# Minibinder variants against a LYR motif protein

Target, a LYR motif containing domain-containing protein from Mesangiospermae: MRGGLIWATADDLAKNRGRVLSLYRQILRSLNSPALPFSLAVRLQKKAEVRAMFMLGSEEQSLHNIQDLIDAAEYSLSVLRKGEIP

Starting minibinder, 93 residues: SSRAKLEALEAKVDQFMEDNKGIDWNDPEELRKMMKELGEVQEMIYDVKAGDELKEEANALIEKLIKFFKNLAKGEFFLFTIIMARLRRLLRQ

Modelled complex:
């Protein structure tokens, strides 16, 4: 089975990038919720960070850097779902 | 040469910190540019450490960046978690 490892690695990169983008869209949706106890200033600042991370996630080629984005997004989302600031 | 790479890295780290010490955390494009510049610094650190000769000097620059971000962000930003994870991973390499 020639190229199976290389082919699986390319597929893993594409799956991880898609997961990053999906997670950051969920964070943006959460930040738009009026139920969160955030001031307008805090919401805008957090949205600026999320937009930057979304741009980076769409361009990233390093699996380590993508995993860092996934880990940060998952942590941030879990905290936001509790109504807290990450 | 290894020494030349280290000197370029030292200059890049100093320039990076100067350029970003007053970053606007409400401006997504400034944040994106800073994170891309950090990625360039990460690649230069990796190149120096891959050579083995100047690992301790490269680690000192990583510690300098960690201190810079701790003073800058104070732990209130999404990006702080990412930045610290990346820098700590570089230390372990």
């Amino acid at each position: 089975m020639r190229g199976g490892l290389i082919w699986a690695t390319a597929d893993d990169l594409a799956k991880n990038r898609g997961r990053v983008l999906s997670l950051y869209r969920q964070i943006l949706r959460s930040l738009n919720s009026p139920a969160l106890p955030f001031s307008l200033a805090v919401r805008l600042q957090k949205k600026a960070e999320v937009r930057a991370m979304f741009m980076l996630g769409s361009e990233e080629q390093s699996l380590h850097n993508i995993q860092d984005l996934i880990d940060a997004a998952e942590y941030s989302l879990s905290v936001l779902r509790k109504g807290e600031i990450p | 040469s290894s020494r030349a790479k280290l000197e370029a890295l030292e200059a890049k780290v100093d320039q990076f910190m100067e350029d970003n010490k007053g970053i606007d955390w409400n401006d997504p494009e400034e944040l994106r540019k800073m994170m891309k510049e950090l990625g360039e610094v990460q690649e230069m650190i990796y190149d120096v450490k891959a050579g083995d000769e100047l690992k301790e000097e490269a680690n000192a620059l990583i510690e300098k960046l960690i201190k810079f971000f701790k003073n800058l962000a104070k732990g209130e930003f999404f990006l702080f978690t990412i930045i610290m994870a990346r820098l700590r991973r570089l230390l372990r390499q």

The site is largely helical, with a nonpolar patch around target Ala52, Met53 and Leu56 and acidic groups at Glu49, Glu59, Glu60 and Asp68. The binder meets it mainly with helices 2 and 4.

All structures are computed, and every verdict on binding is a prediction from the modeled interface, not a measurement. Each variant is compared with the baseline, the best design so far, and a swap carries forward only where stated.

## 1. F77D

F77D makes the design less likely to bind, by the model. Binder Phe77, on helix 4, lies against target Gln45 and Glu49. Aspartate hydrogen-bonds to Gln45 but puts a negative charge beside Glu49, and repulsion plus lost packing probably outweigh the new bond.

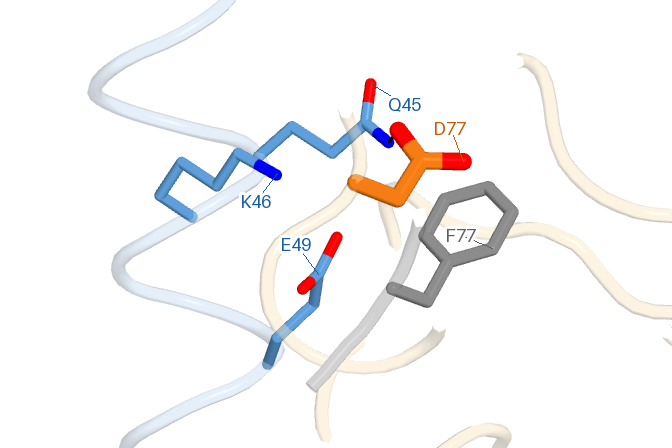
F77D, with the old side chain gray, the new one orange, and target Gln45, Lys46 and Glu49 blue. Only one of the repeated predictions is pictured each time, with dashes for its possible hydrogen bonds; the discussion ignores those that don't recur across predictions.

## 2. A85M

With A85M, predicted binding is far more likely, and this variant becomes the baseline. Binder Ala85, on helix 4, only grazes target Asp68, whereas methionine rests against Asp68, Asp71 and Ala72, apparently filling unused space. The binder also shifts, and its Gln42 gains a hydrogen bond to target Asn65.

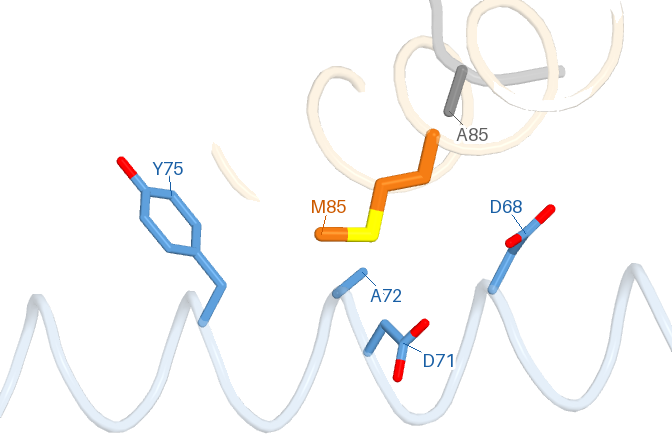
A85M beside target Asp68, Asp71, Ala72 and Tyr75.

## 3. Y46L

The model rates Y46L far less likely to bind. Binder Tyr46, on helix 2, covers target loop residues Gly3 and Gly4, while leucine finds no lasting partner. Glycines leave the backbone exposed, which may suit a flat ring better than a shorter, branched chain.

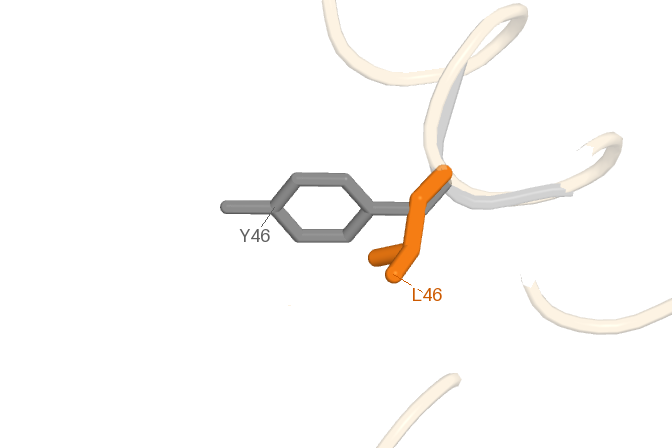
Y46L, with the old binder overlaid on the new pose and no target residue near enough to draw.

## 4. R86K

R86K leaves the design far less likely to bind in the model. Binder Arg86, on helix 4, forms a salt bridge with target Glu60 and touches Asn65 and Asp68. Lysine pairs with Asp68 alone. The charge is unchanged, so arginine's reach and broad tip seem to matter.

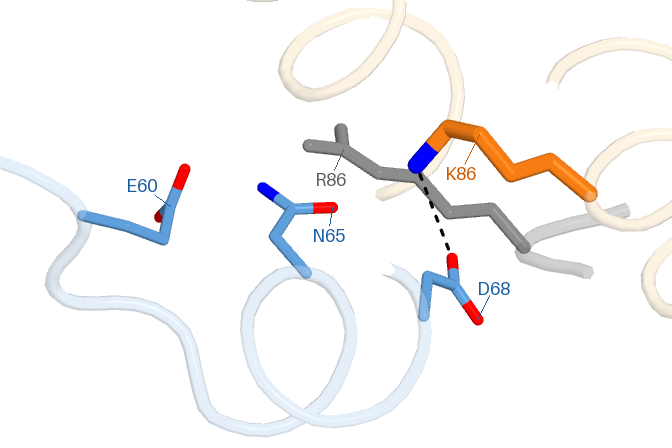
R86K with target Glu60, Asn65 and Asp68.

## 5. F78E

Binding is predicted to be far less likely with F78E. Binder Phe78, on helix 4, nestles among target Lys46, Glu49, Val50, Ser76 and Leu80. The variant cannot be placed reliably, so its contacts are unknown, but burying a charge in this partly nonpolar pocket near Glu49 is plausibly costly.

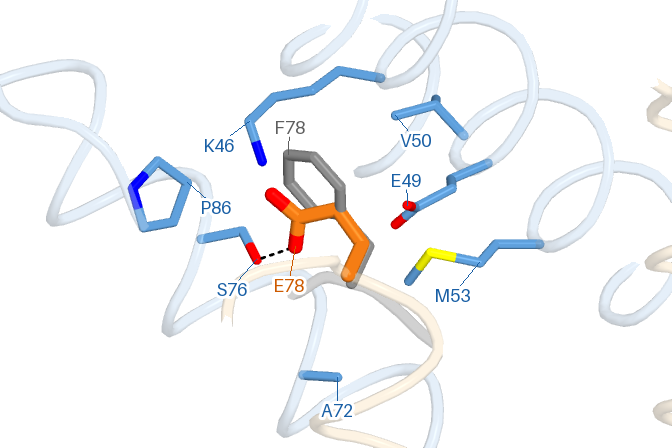
F78E with target residues including Lys46, Glu49, Val50 and Ser76.

## 6. M85Y

The M85Y variant is far less likely to bind, by the model. Binder Met85 contacts target Asp68, Asp71 and Ala72, and tyrosine trades Asp68 for Tyr75. The binder moves, losing hydrogen bonds to target Asn65 and Glu49, which suggests the rigid ring fits poorly.

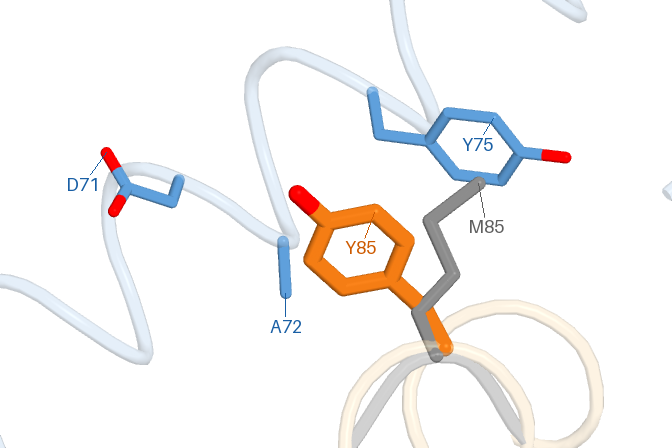
M85Y near target Asp71, Ala72 and Tyr75, with the old binder overlaid on the new pose.

## 7. P28L

P28L makes modeled binding more likely and joins A85M in the baseline. On binder helix 2, Pro28 touches only target Met55, while leucine also reaches Ala52 and Leu56. Fuller coverage of this nonpolar patch is the likely benefit.

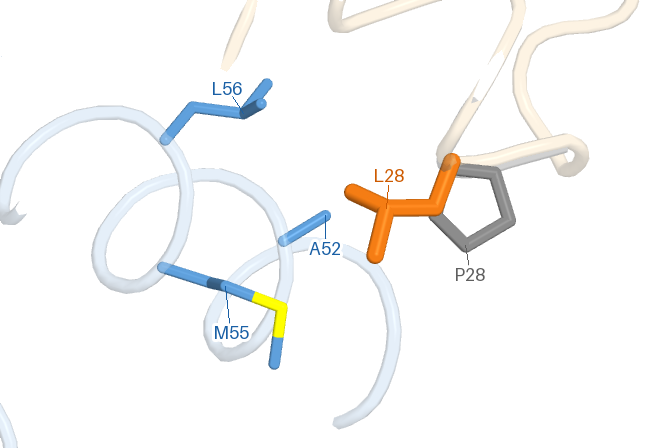
P28L against target Ala52, Met55 and Leu56.

## 8. Q42N

After Q42N, the model finds the design far less likely to bind. Binder Gln42, on helix 2, hydrogen-bonds to target Asn65, but asparagine holds no consistent contact. Its amide sits on a chain one carbon shorter and presumably cannot span the gap.

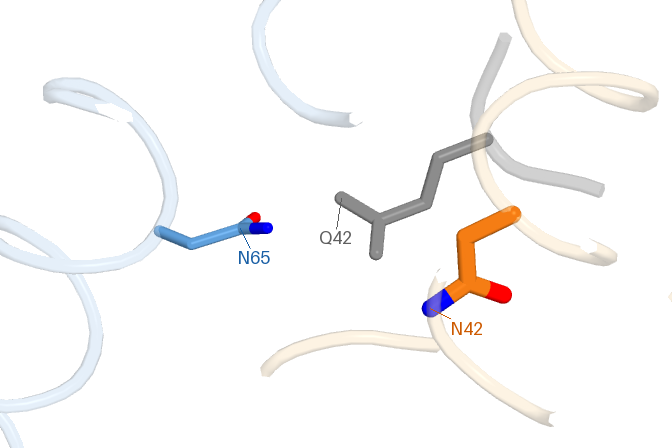
Q42N and target Asn65.

## 9. E43A

E43A leaves the predicted likelihood of binding about the same, and the baseline stands. Binder Glu43, on helix 2, forms a salt bridge with target Arg2 and leans on Leu5, whereas alanine just brushes Leu5. These loop contacts appear to add little.

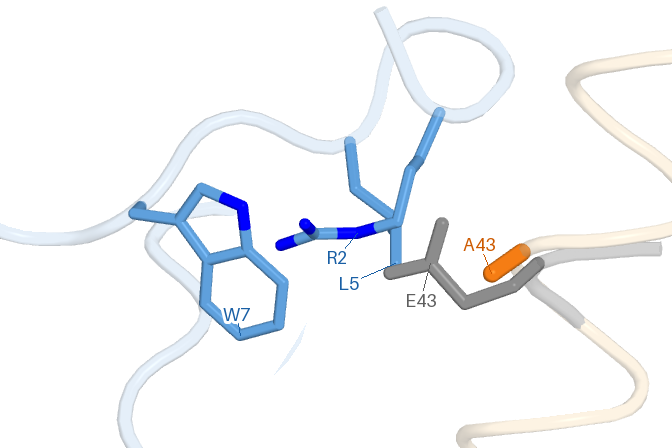
E43A near target Arg2, Leu5 and Trp7.

## 10. R32N

By the model, R32N is far less likely to bind. Binder Arg32, on helix 2, lies along target Leu56 and forms a salt bridge with Glu59. Asparagine keeps only the Leu56 contact, pointing to the charge pair as important. Binder Leu79 also loses its backbone hydrogen bond to target Glu49.

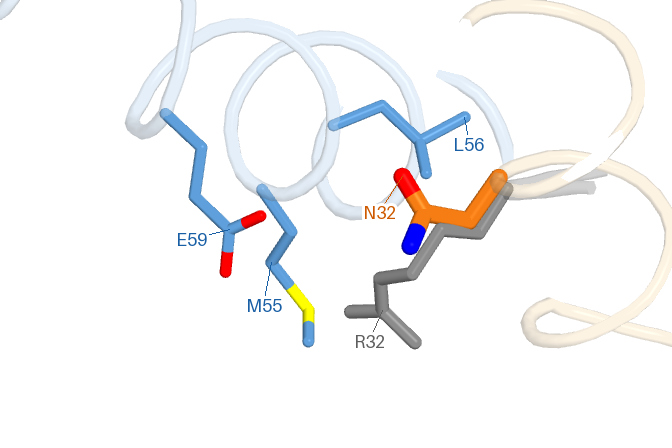
R32N with target Met55, Leu56 and Glu59.

## 11. D47E

The D47E variant is about as likely to bind as the baseline in the model, and is not kept. Binder Asp47, on helix 2, has a salt bridge to target Arg2. The longer glutamate retains the charge but makes no stable contact, at no evident cost.

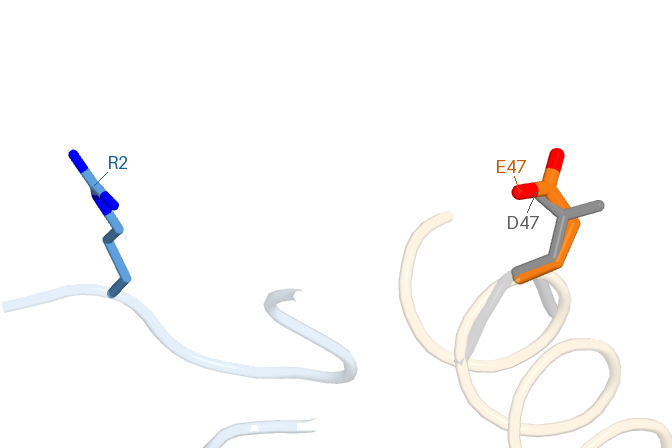
D47E and target Arg2.

## 12. D47A

Predicted binding is essentially unchanged by D47A, so aspartate stays. Alanine removes both the charge of binder Asp47 and its bridge to target Arg2. Together with D47E, this suggests the pair is dispensable, perhaps because water competes for it.

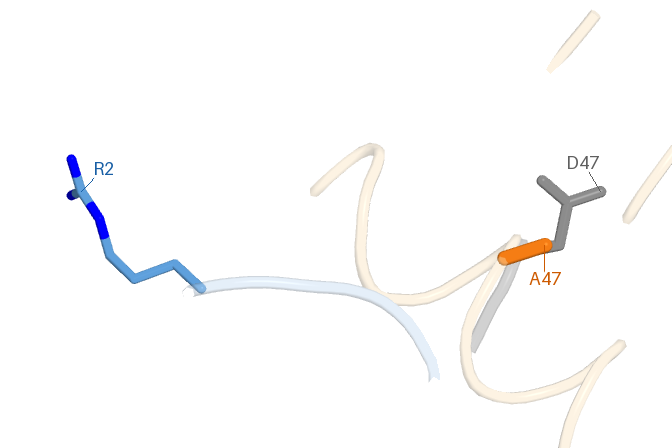
D47A and target Arg2.

## 13. R89N

R89N makes binding far less likely, according to the model. Binder Arg89, on helix 4, rests against target His64 and forms a salt bridge with Asp68. Asparagine offers only a hydrogen bond to Asp68, probably a poor substitute for a long, positive side chain.

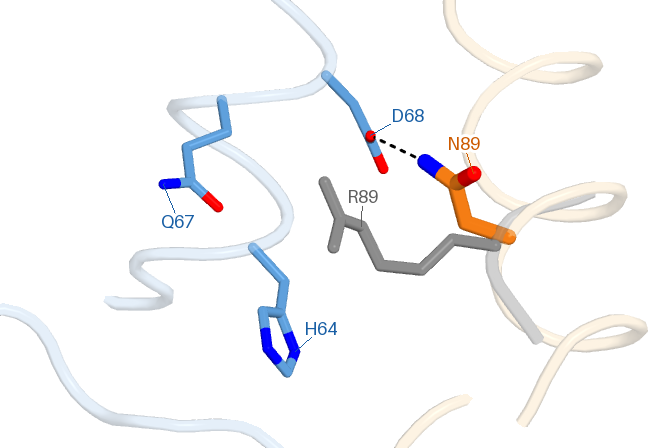
R89N beside target His64, Gln67 and Asp68.

## 14. Y46K

With Y46K, the design is modeled as far less likely to bind. In this baseline, binder Tyr46 lies over target Gly4 and Leu5. Lysine gives up that loop and only skims target His64, so a slender, flexible chain seems unable to replace the ring.

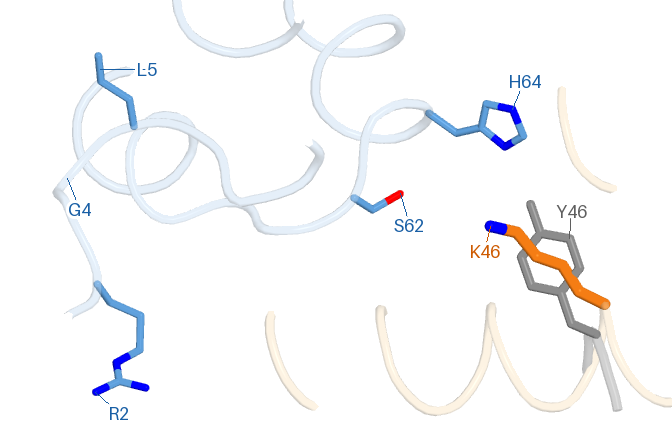
Y46K with target Arg2, Gly4, Leu5, Ser62 and His64.

## 15. Y46R

Y46R also comes out far less likely to bind in the model. Arginine settles against target His64 but loses the contacts binder Tyr46 makes with target Gly4 and Leu5. Leucine, lysine and arginine all leave this loop, the probable common cause.

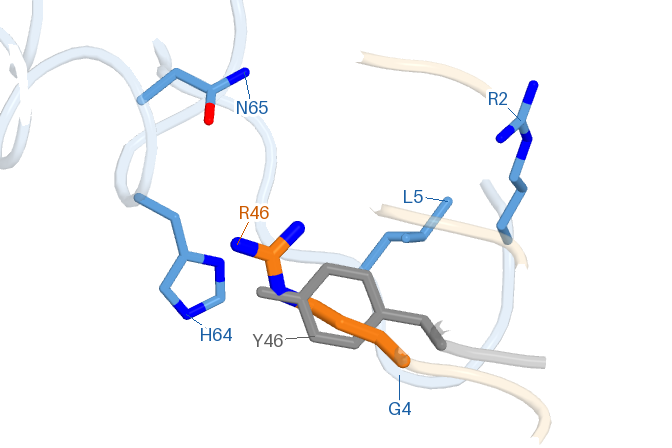
Y46R with target Arg2, Gly4, Leu5, His64 and Asn65.

## 16. M85R

The model judges M85R less likely to bind. Like binder Met85, arginine touches target Asp68, Asp71 and Ala72, but it lacks methionine's current contact with Tyr75. No salt bridge forms despite the acidic neighbors, so this spot appears to favor flexible, nonpolar packing.

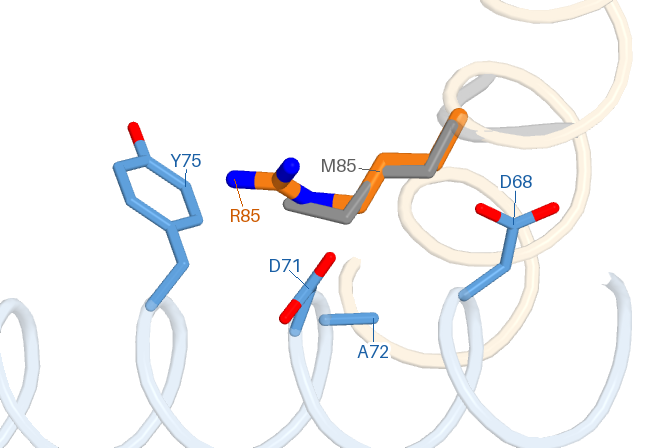
M85R among target Asp68, Asp71, Ala72 and Tyr75.

## 17. E43D

E43D makes predicted binding less likely. Aspartate loses the salt bridge from binder Glu43 to target Arg2 and scarcely reaches Gly3 and Leu5. Alanine loses the same bridge without penalty, so the contacts do not explain this result.

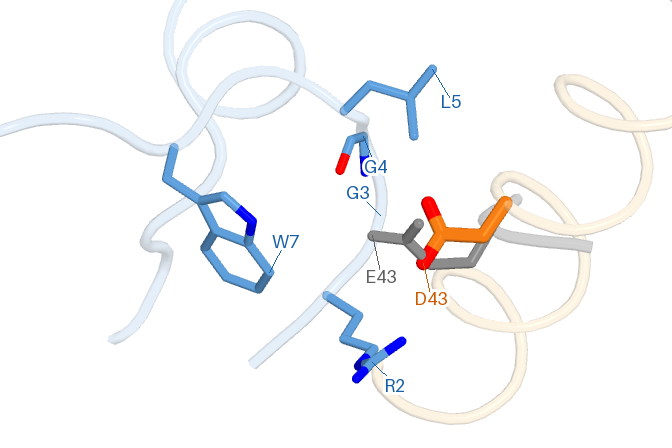
E43D near target Arg2, Gly3, Gly4, Leu5 and Trp7.

## 18. I82W

The I82W variant is more likely to bind, by the model, and becomes the baseline. Binder Ile82, on helix 4, touches target Leu69 and Ala72. Tryptophan spreads across target Met53, Leu56, Gly57, Asp68 and Leu69 and hydrogen-bonds to the Asn65 backbone. Its indole probably suits this broad hollow by combining a large nonpolar face with a hydrogen-bond donor.

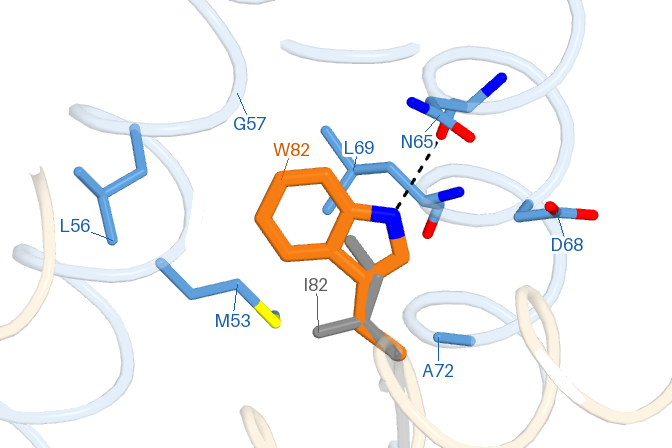
I82W among target Met53, Leu56, Gly57, Asn65, Asp68, Leu69 and Ala72.

## Overall design and target preferences

The best design carries P28L, I82W and A85M, and is predicted to be far more likely to bind than the start, with a confidently modeled interface.

Final sequence: SSRAKLEALEAKVDQFMEDNKGIDWNDLEELRKMMKELGEVQEMIYDVKAGDELKEEANALIEKLIKFFKNLAKGEFFLFTWIMMRLRRLLRQ

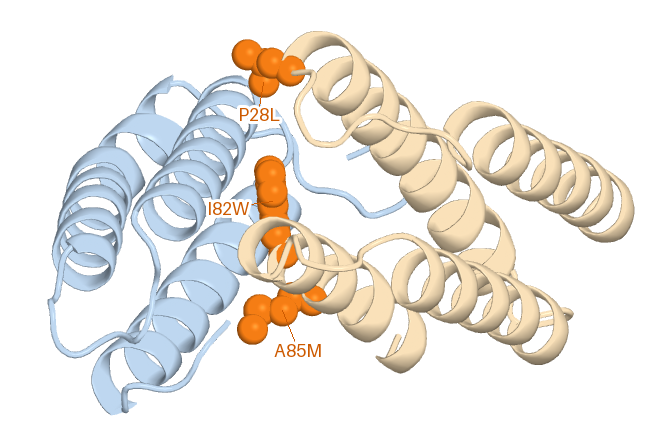
The final complex, with the target pale blue, the binder pale orange, and the P28L, I82W and A85M side chains as orange spheres.

The predictions favor a nonpolar core on binder helix 4: Phe78 in the pocket by target Val50, a large aromatic at binder position 82, and flexible methionine at 85. The backbone of binder residues 77 to 79 hydrogen-bonds to target Glu49. On helix 2, they favor Leu28 against the nonpolar patch and Tyr46 over the target's glycine loop.

Long polar side chains surround this core. Binder Arg32, Arg86 and Arg89 pair with target Glu59, Glu60 and Asp68 respectively, and binder Gln42 reaches target Asn65. Salt bridges to target Arg2 look optional.

On the binder, the predictions argue against acids at 77 or 78, tyrosine or arginine at 85, aspartate at 43, removing the ring at 46, and shortening Gln42 or those three arginines.